Interviewer: The starting design is a nanobody against a SnoaL-like domain-containing protein.

The target is: MTTALPDPVATAIDATNAGDLQAFLDAFTPDGAVDDWGRVFTGPTEIAGWSDNEFIGKNVTLEVTEVTTTGADTVVIATVGGDGFNGPSTFTYTVSGDKLSRMMIRE

The nanobody, numbered sequentially rather than by an antibody scheme, is: QLQLVESGGGLVQPGGSLRLSCEASGFTFSIYAMGWYRQAPGKQRELVAYISHSGGTYYADSVKGRFTISRDNAKNTVYLQMNSLRPEDTAIYYCAKDDSDDDGRQKLYWGKGTPVTVSS

Folding the sequences together gives this model.
Amino acid sequence: MTTALPDPVATAIDATNAGDLQAFLDAFTPDGAVDDWGRVFTGPTEIAGWSDNEFIGKNVTLEVTEVTTTGADTVVIATVGGDGFNGPSTFTYTVSGDKLSRMMIRE
Amino acid sequence: QLQLVESGGGLVQPGGSLRLSCEASGFTFSIYAMGWYRQAPGKQRELVAYISHSGGTYYADSVKGRFTISRDNAKNTVYLQMNSLRPEDTAIYYCAKDDSDDDGRQKLYWGKGTPVTVSS
């Protein structure tokens, strides 16, 4: 059932857990986006601001519990830790080439 | 009243260096992320470097290894050290306060800019 994480997804998760803003933003294509419950942040400027307020700036950690890859999408269920929300969340990463075009966060 | 005042721009030859400064006032500097952006004639303003309130940094690919962003919270100042300058770095450089909040809507407050020209 569980598949290996595609390299761009693993890179993004590792950057998140390391608190590494440069590596996290570099994991995205130049016009890649984060979709946080329908709030969409496109490009490094918007994602950096969101990340400082909600993600890396809150020391978010991801403990992966399930991985399912379908086409370009990798659905990751992770236990979220850190200074903000804690608990399970679903992260859907869309791969484009060797980078991410999207990271979508839902329940 | 919020103010961002950039300085340190000028004319420099290719391969040269400049250090930009941005003095901030009118807000609690230490809790906001700051950035340097640039706009060349006929182009959109683009992110060059970003520094979080906790000191994490980001650089655009075009400047990695050549530019360094830093902040001094005691002086309410953000810096951009620009080394190995190229003609392509010619632009007006803007300091920005990132006023994004937890509703996710980004809002940038800009300084007036400091021009940088890299030409032989």

How does it sit?

Designer: Every structure and effect on binding here is predicted by computation, not measured. The binder lies mostly against helices. In CDR2, Y58 covers target L21, Q22, L25 and P44, Y50 meets target L21 and A48, and H53 hydrogen-bonds to target D52. CDR3 reaches target R39, T45, E46 and N53. Framework Y37 and L47 rest on target T45 and P44, and K64 forms a salt bridge with target D26.

Interviewer: Does the first step, S52->A in CDR2, weaken or strengthen binding?

Designer: It strengthens predicted binding and becomes the current lead. Serine only grazes target D52, whereas alanine packs against it. Neighboring binder H53 also gains packing and a backbone hydrogen bond there, suggesting a closer fit of the loop.

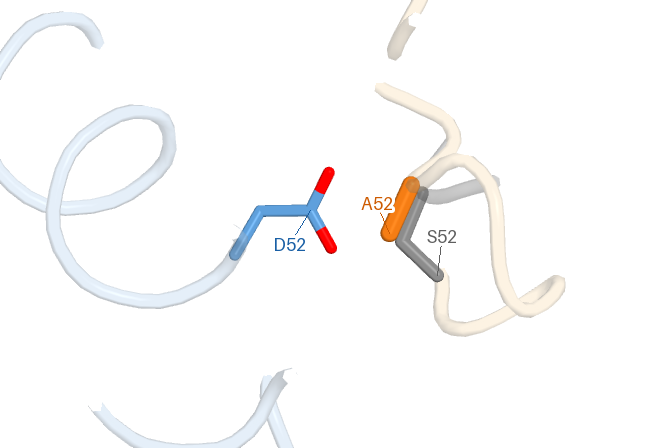
S52->A beside target D52, with the old side chain gray, the new one orange and the target blue. In every panel, a dashed line is a polar contact in that particular model; the text follows the consensus of the predictions, so the two can differ.

Interviewer: How does A52->K fare against the current lead?

Designer: Far worse, by prediction. Alanine's contact with target D52 gives way to a complex with no reliable placement. Lysine could complement the acid's charge, but probably lacks room.

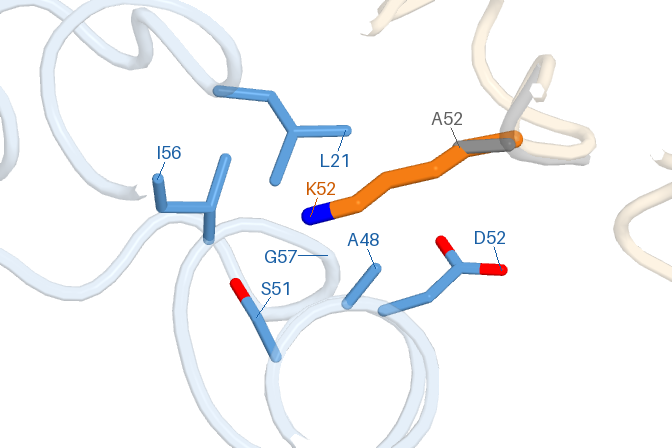
A52->K, overlaid on the earlier pose, near target L21, A48 and D52.

Interviewer: Verdict on A33->M/S100->V/Q106->F?

Designer: Strongly detrimental in the model, with no dependable pose. In the lead, CDR1's A33 brushes target D52, while in CDR3, S100 skims target G49 and N53 and Q106 hydrogen-bonds to the backbone of target T45. Phenylalanine cannot make that bond, though any of the three could be responsible.

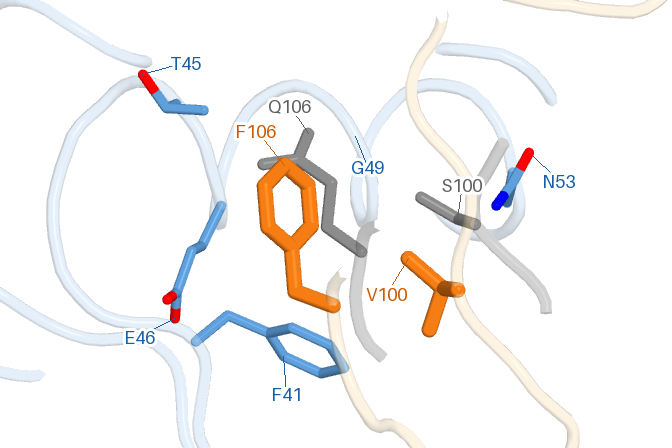
Q106->F and S100->V near target T45, E46, G49 and N53.

Interviewer: Does H53->S/D98->R strengthen binding?

Designer: No, predicted binding gets weaker, and the pose becomes uncertain. Serine removes the ring that lies against target D52. Arginine adds length and reverses the charge where CDR3's D98 just reaches target G49. The effects can't be separated.

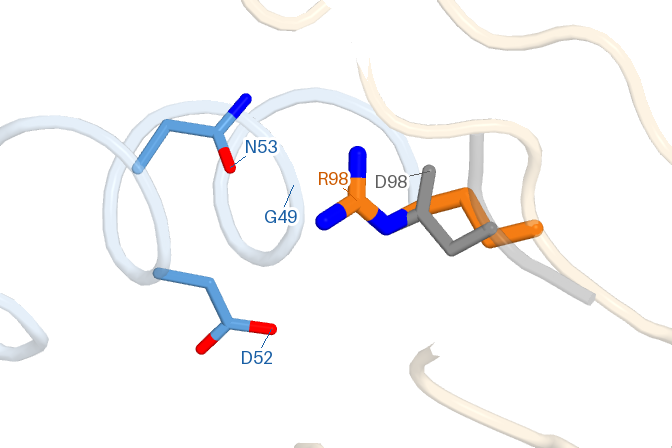
D98->R near target G49, D52 and N53.

Interviewer: Does A52->S/H53->S/D102->E weaken or strengthen binding?

Designer: It weakens modelled binding. S52 still packs against target D52, but S53 loses histidine's hydrogen bonds and packing there, the likeliest cost. In CDR3, D102 lightly touches target R39 and E54, and glutamate keeps only the touch on R39.

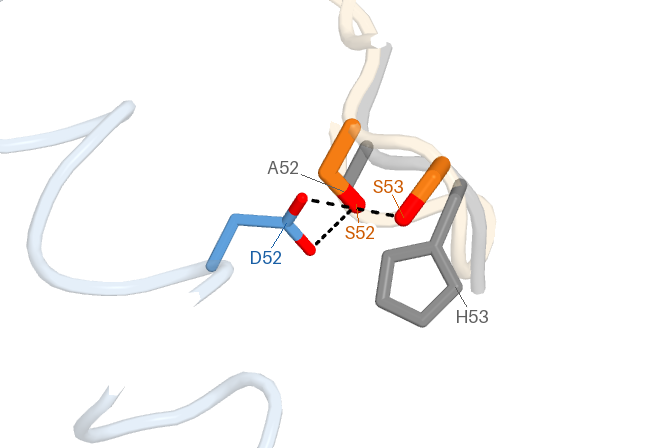
H53->S and A52->S beside target D52.

Interviewer: How does A33->Y fare on its own?

Designer: It is predicted to fare far worse, with no trustworthy pose. Alanine already sits within reach of target D52, so a tyrosine ring probably crowds the interface.

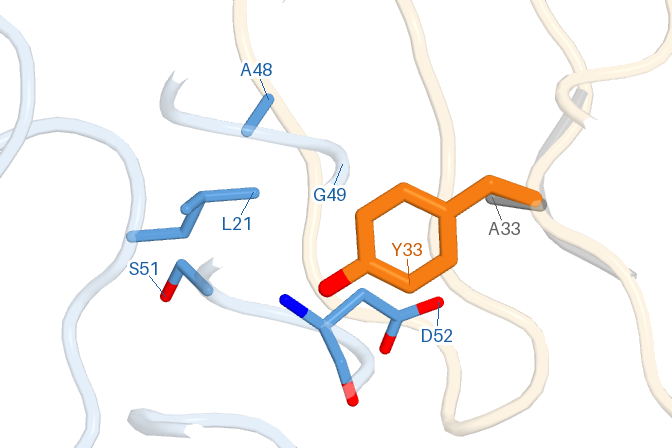
A33->Y, overlaid on the earlier pose, near target A48, G49 and D52.

Interviewer: Your verdict on A52->R/T57->W/Q106->N?

Designer: Very detrimental to predicted binding, and the placement is unresolved. Arginine brings bulk beside target D52, as does tryptophan where CDR2's T57 grazes target L21 and Q22. Asparagine may be too short for glutamine's bond to target T45. Each is a plausible cause.

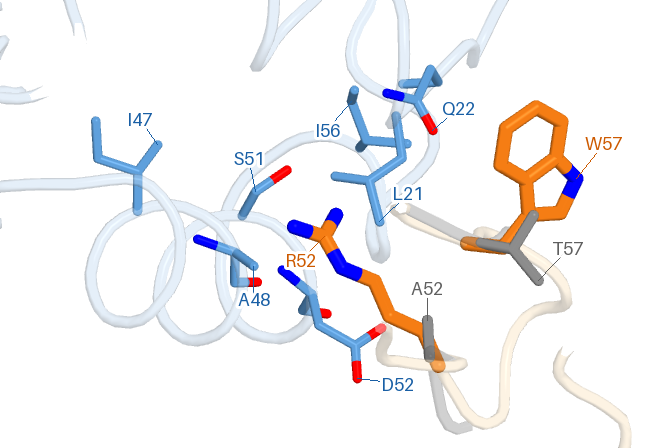
A52->R and T57->W, overlaid on the earlier pose, near target L21, Q22 and D52.

Interviewer: Does A52->L/Q106->Y strengthen binding?

Designer: No, binding is expected to be much weaker. The lead's contacts with target D52 and T45 can no longer be placed reliably. Leucine is uncharged, which fits a size limit at binder position 52, but losing Q106 may matter too.

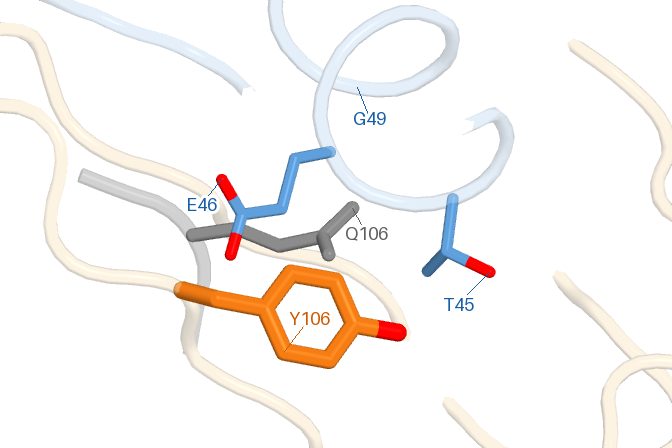
Q106->Y near target T45, E46 and G49.

Interviewer: Is binding weaker or stronger with A33->G/Y58->R?

Designer: Far weaker, as computed, with no settled pose. Glycine removes the methyl group near target D52. Arginine replaces the ring spanning target L21, Q22, L25 and P44, and its charge probably suits that largely nonpolar patch poorly. This step isolates neither mutation.

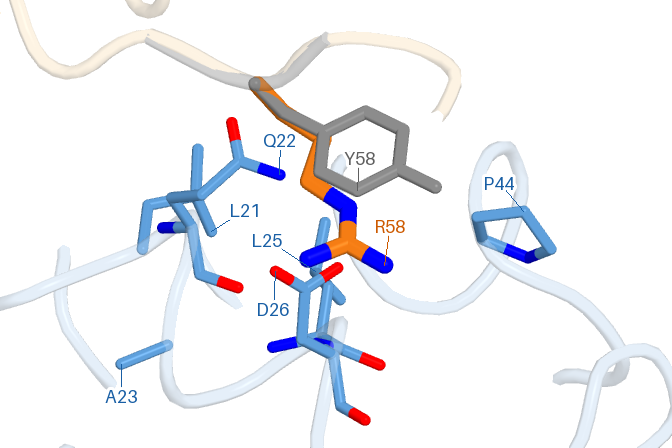
Y58->R, overlaid on the earlier pose, near target L21, Q22, L25 and P44.

Interviewer: How does Y59->L/S100->L/R105->Y compare with the current lead?

Designer: It fares far better in the prediction, and all three mutations carry forward. In CDR3, L100 packs against target N53, which serine only skimmed. Y105 lies against target R39, where R105 had no steady contact, and binder G104 gains a backbone hydrogen bond to that same residue. In CDR2, L59 keeps tyrosine's backbone bond to target Q22.

An aromatic ring is plausibly a better neighbor for arginine than another positive charge, but the credit belongs to the set.

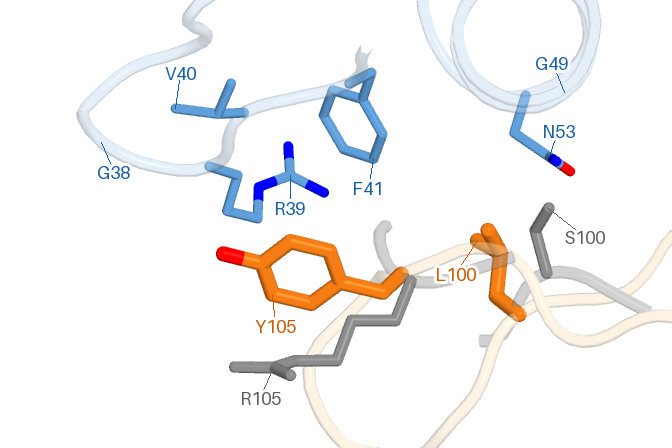
R105->Y and S100->L near target R39, F41, G49 and N53.

Interviewer: Verdict on T57->Q/Y58->T?

Designer: Strongly detrimental, the model says, and the pose is unreliable. T57 has only a glancing contact with target L21 and Q22, so I suspect the loss of Y58, whose broad packing a small threonine is unlikely to reproduce.

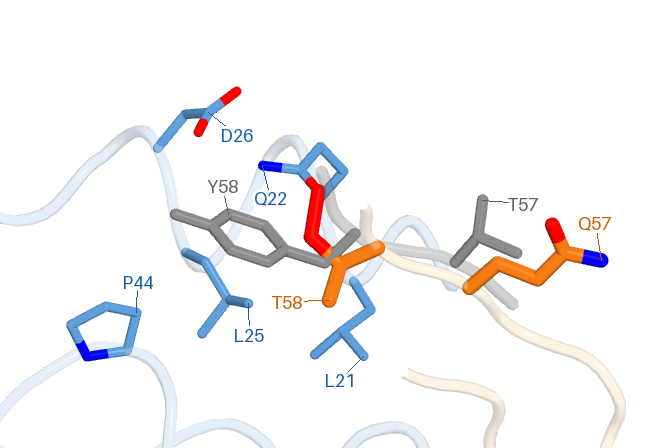
Y58->T and T57->Q near target L21, Q22, L25 and P44.

Interviewer: Does A33->W/Y50->I/H53->R strengthen binding?

Designer: No, predicted binding falls sharply, with no clear placement. In the lead, Y50 packs against target L21 and A48 and hydrogen-bonds to the latter's backbone, which isoleucine's side chain cannot do. Tryptophan and arginine also enlarge two residues facing target D52, so the blame may be shared.

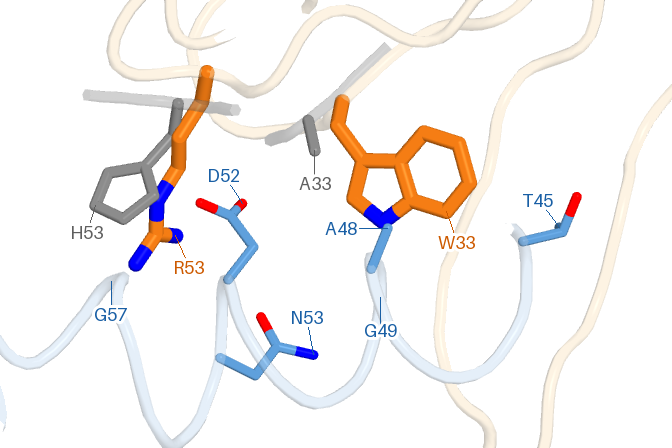
H53->R and A33->W near target A48, D52, N53 and G57.

Interviewer: Does G56->S/Y105->R weaken or strengthen binding?

Designer: It greatly weakens computed binding. Restoring arginine trades the packing on target R39 for a faint contact with target F41. In CDR2, S56 brushes target L21, as glycine does, and also target G19. That supports a role for Y105, although losing glycine's flexibility could contribute.

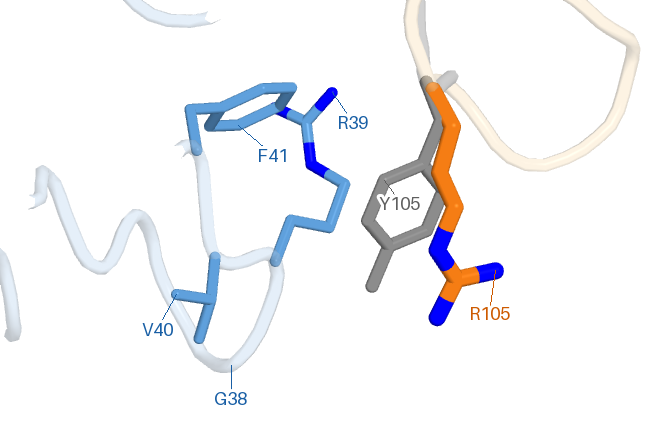
Y105->R near target G38, R39, V40 and F41.

Interviewer: How does Y58->R fare by itself?

Designer: Far worse in the model, with no convincing pose. Exchanging this one ring for a flexible, charged chain is enough, presumably because the packing over target L21, Q22, L25 and P44 anchors the binder.

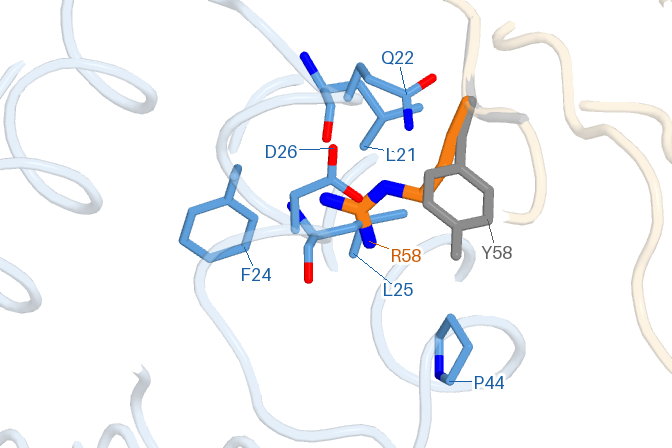
Y58->R, overlaid on the earlier pose, near target L21, Q22, L25 and D26.

Interviewer: And the verdict on H53->F/Y58->D/G104->W?

Designer: Heavily detrimental by prediction, leaving the placement in doubt. Phenylalanine lacks histidine's hydrogen-bonding atoms for target D52, and aspartate brings charge to the target's leucine patch. Tryptophan may distort the backbone that bonds to target R39. Their individual costs are unknown.

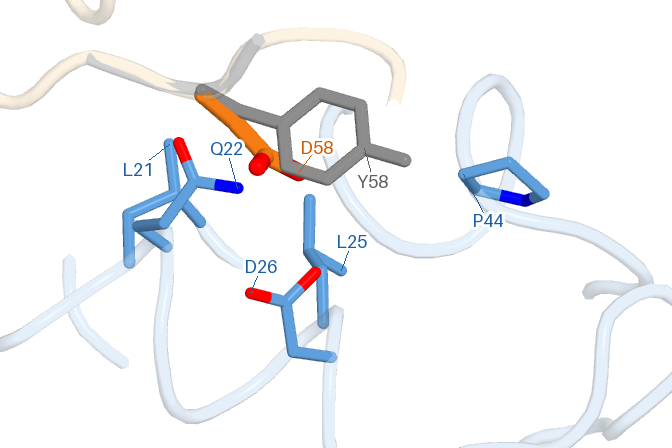
Y58->D, overlaid on the earlier pose, near target L21, L25, D26 and P44.

Interviewer: Does H53->S/Y58->F strengthen binding?

Designer: No, modelled binding gets weaker. Phenylalanine retains tyrosine's packing on target L21, Q22, L25 and P44, while S53 loses the bonds to target D52 and hardly reaches it. The contacts point to the histidine, without proving that tyrosine's hydroxyl is dispensable.

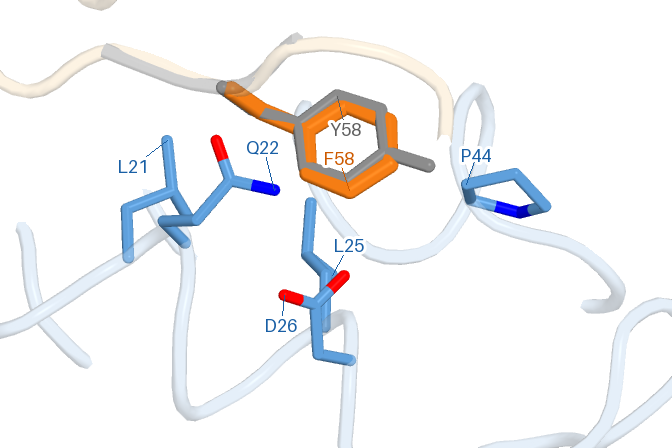
Y58->F near target L21, Q22, L25 and P44.

Interviewer: Does Y58->Q weaken or strengthen binding?

Designer: It weakens predicted binding greatly, and no reliable pose remains. Glutamine is neutral, so charge alone can't explain this position's sensitivity. The patch around target L21 and L25 seems to need a broad, flat surface.

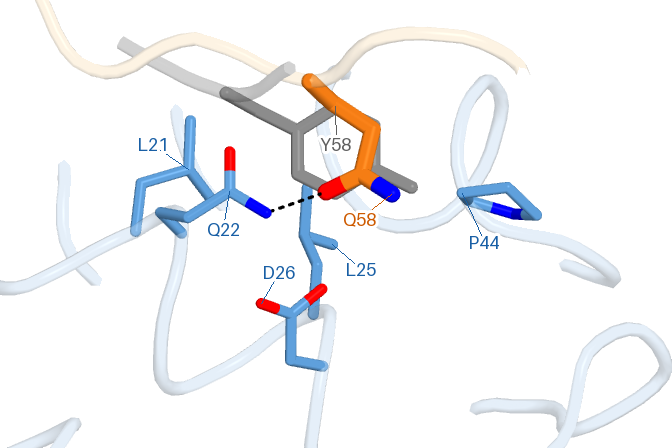
Y58->Q near target L21, Q22, L25 and P44.

Interviewer: How does H53->N/Y58->S fare?

Designer: Far worse, as modelled, with an uncertain pose. Serine is probably too small and polar to cover the tyrosine's patch, and asparagine may not reproduce histidine's fit against target D52.

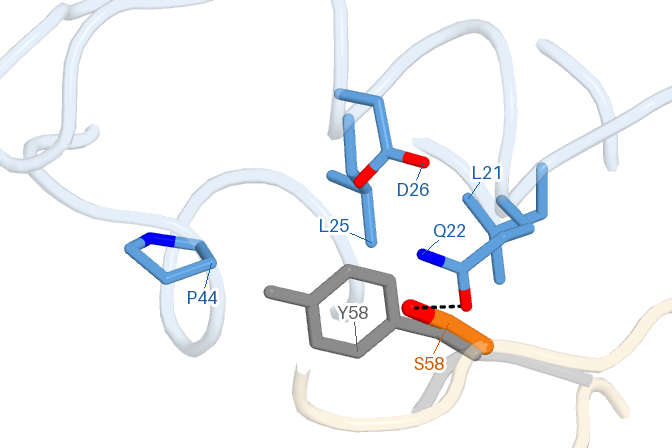
Y58->S near target L21, Q22, L25 and P44.

Interviewer: Verdict on I31->S/A52->S?

Designer: Beneficial in the prediction, so this becomes the current lead. Binder position 31, in CDR1, has no steady target contact before or after. In this background, alanine and serine at 52 both merely graze target D52. The contacts don't explain the gain.

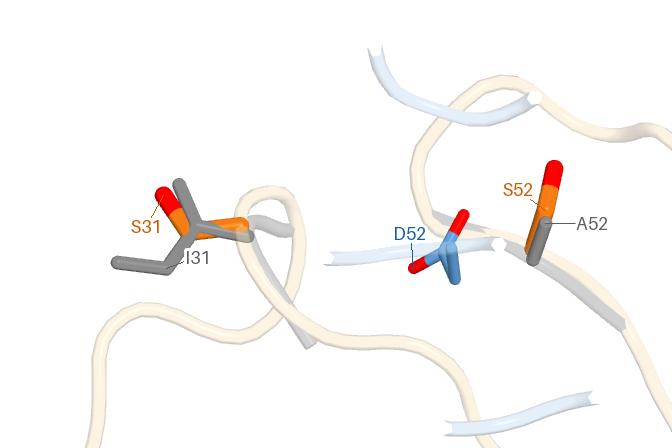
A52->S and I31->S, with target D52.

Interviewer: Which design is best overall?

Designer: That one, with predicted binding far better than the start's. It carries I31->S/Y59->L/S100->L/R105->Y, and position 52 is serine again.

Its sequence is: QLQLVESGGGLVQPGGSLRLSCEASGFTFSSYAMGWYRQAPGKQRELVAYISHSGGTYLADSVKGRFTISRDNAKNTVYLQMNSLRPEDTAIYYCAKDDLDDDGYQKLYWGKGTPVTVSS

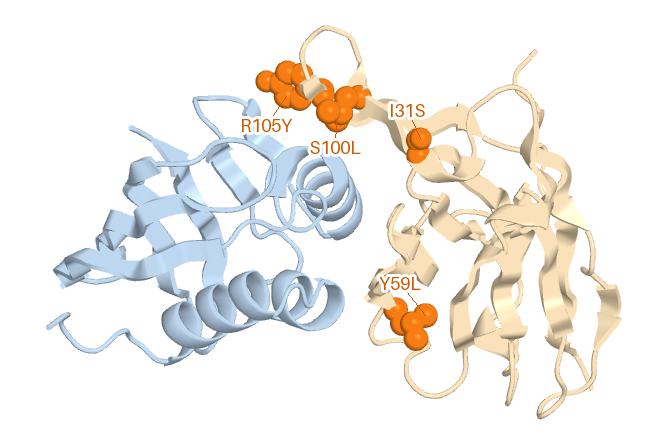
The final complex, with the target pale blue, the binder pale orange and side chains that differ from the start as orange spheres.

Interviewer: What does this target want from a binder?

Designer: The predictions favor an aromatic ring at binder position 58, lying across target L21, Q22, L25 and P44. They also favor small residues near target D52: alanine at 33, and alanine or serine at 52. Single mutations support the preferences at all three positions.

The evidence elsewhere comes from combined mutations and contacts. It favors H53 hydrogen-bonding to target D52, and Y50 and Q106 bonding to the target backbone at A48 and T45. In CDR3, it favors leucine at 100 against target N53, with glycine at 104 and tyrosine at 105 engaging target R39. Framework Y37, L47 and K64 complete the modelled interface, though no step varies them.

The predictions argue against bulk at 33 or 52, against charged or small polar replacements at 58 and, less directly, against arginine at 105. Even beside an acidic target residue, a positive side chain is no assured gain, because it probably has to fit before its charge can help.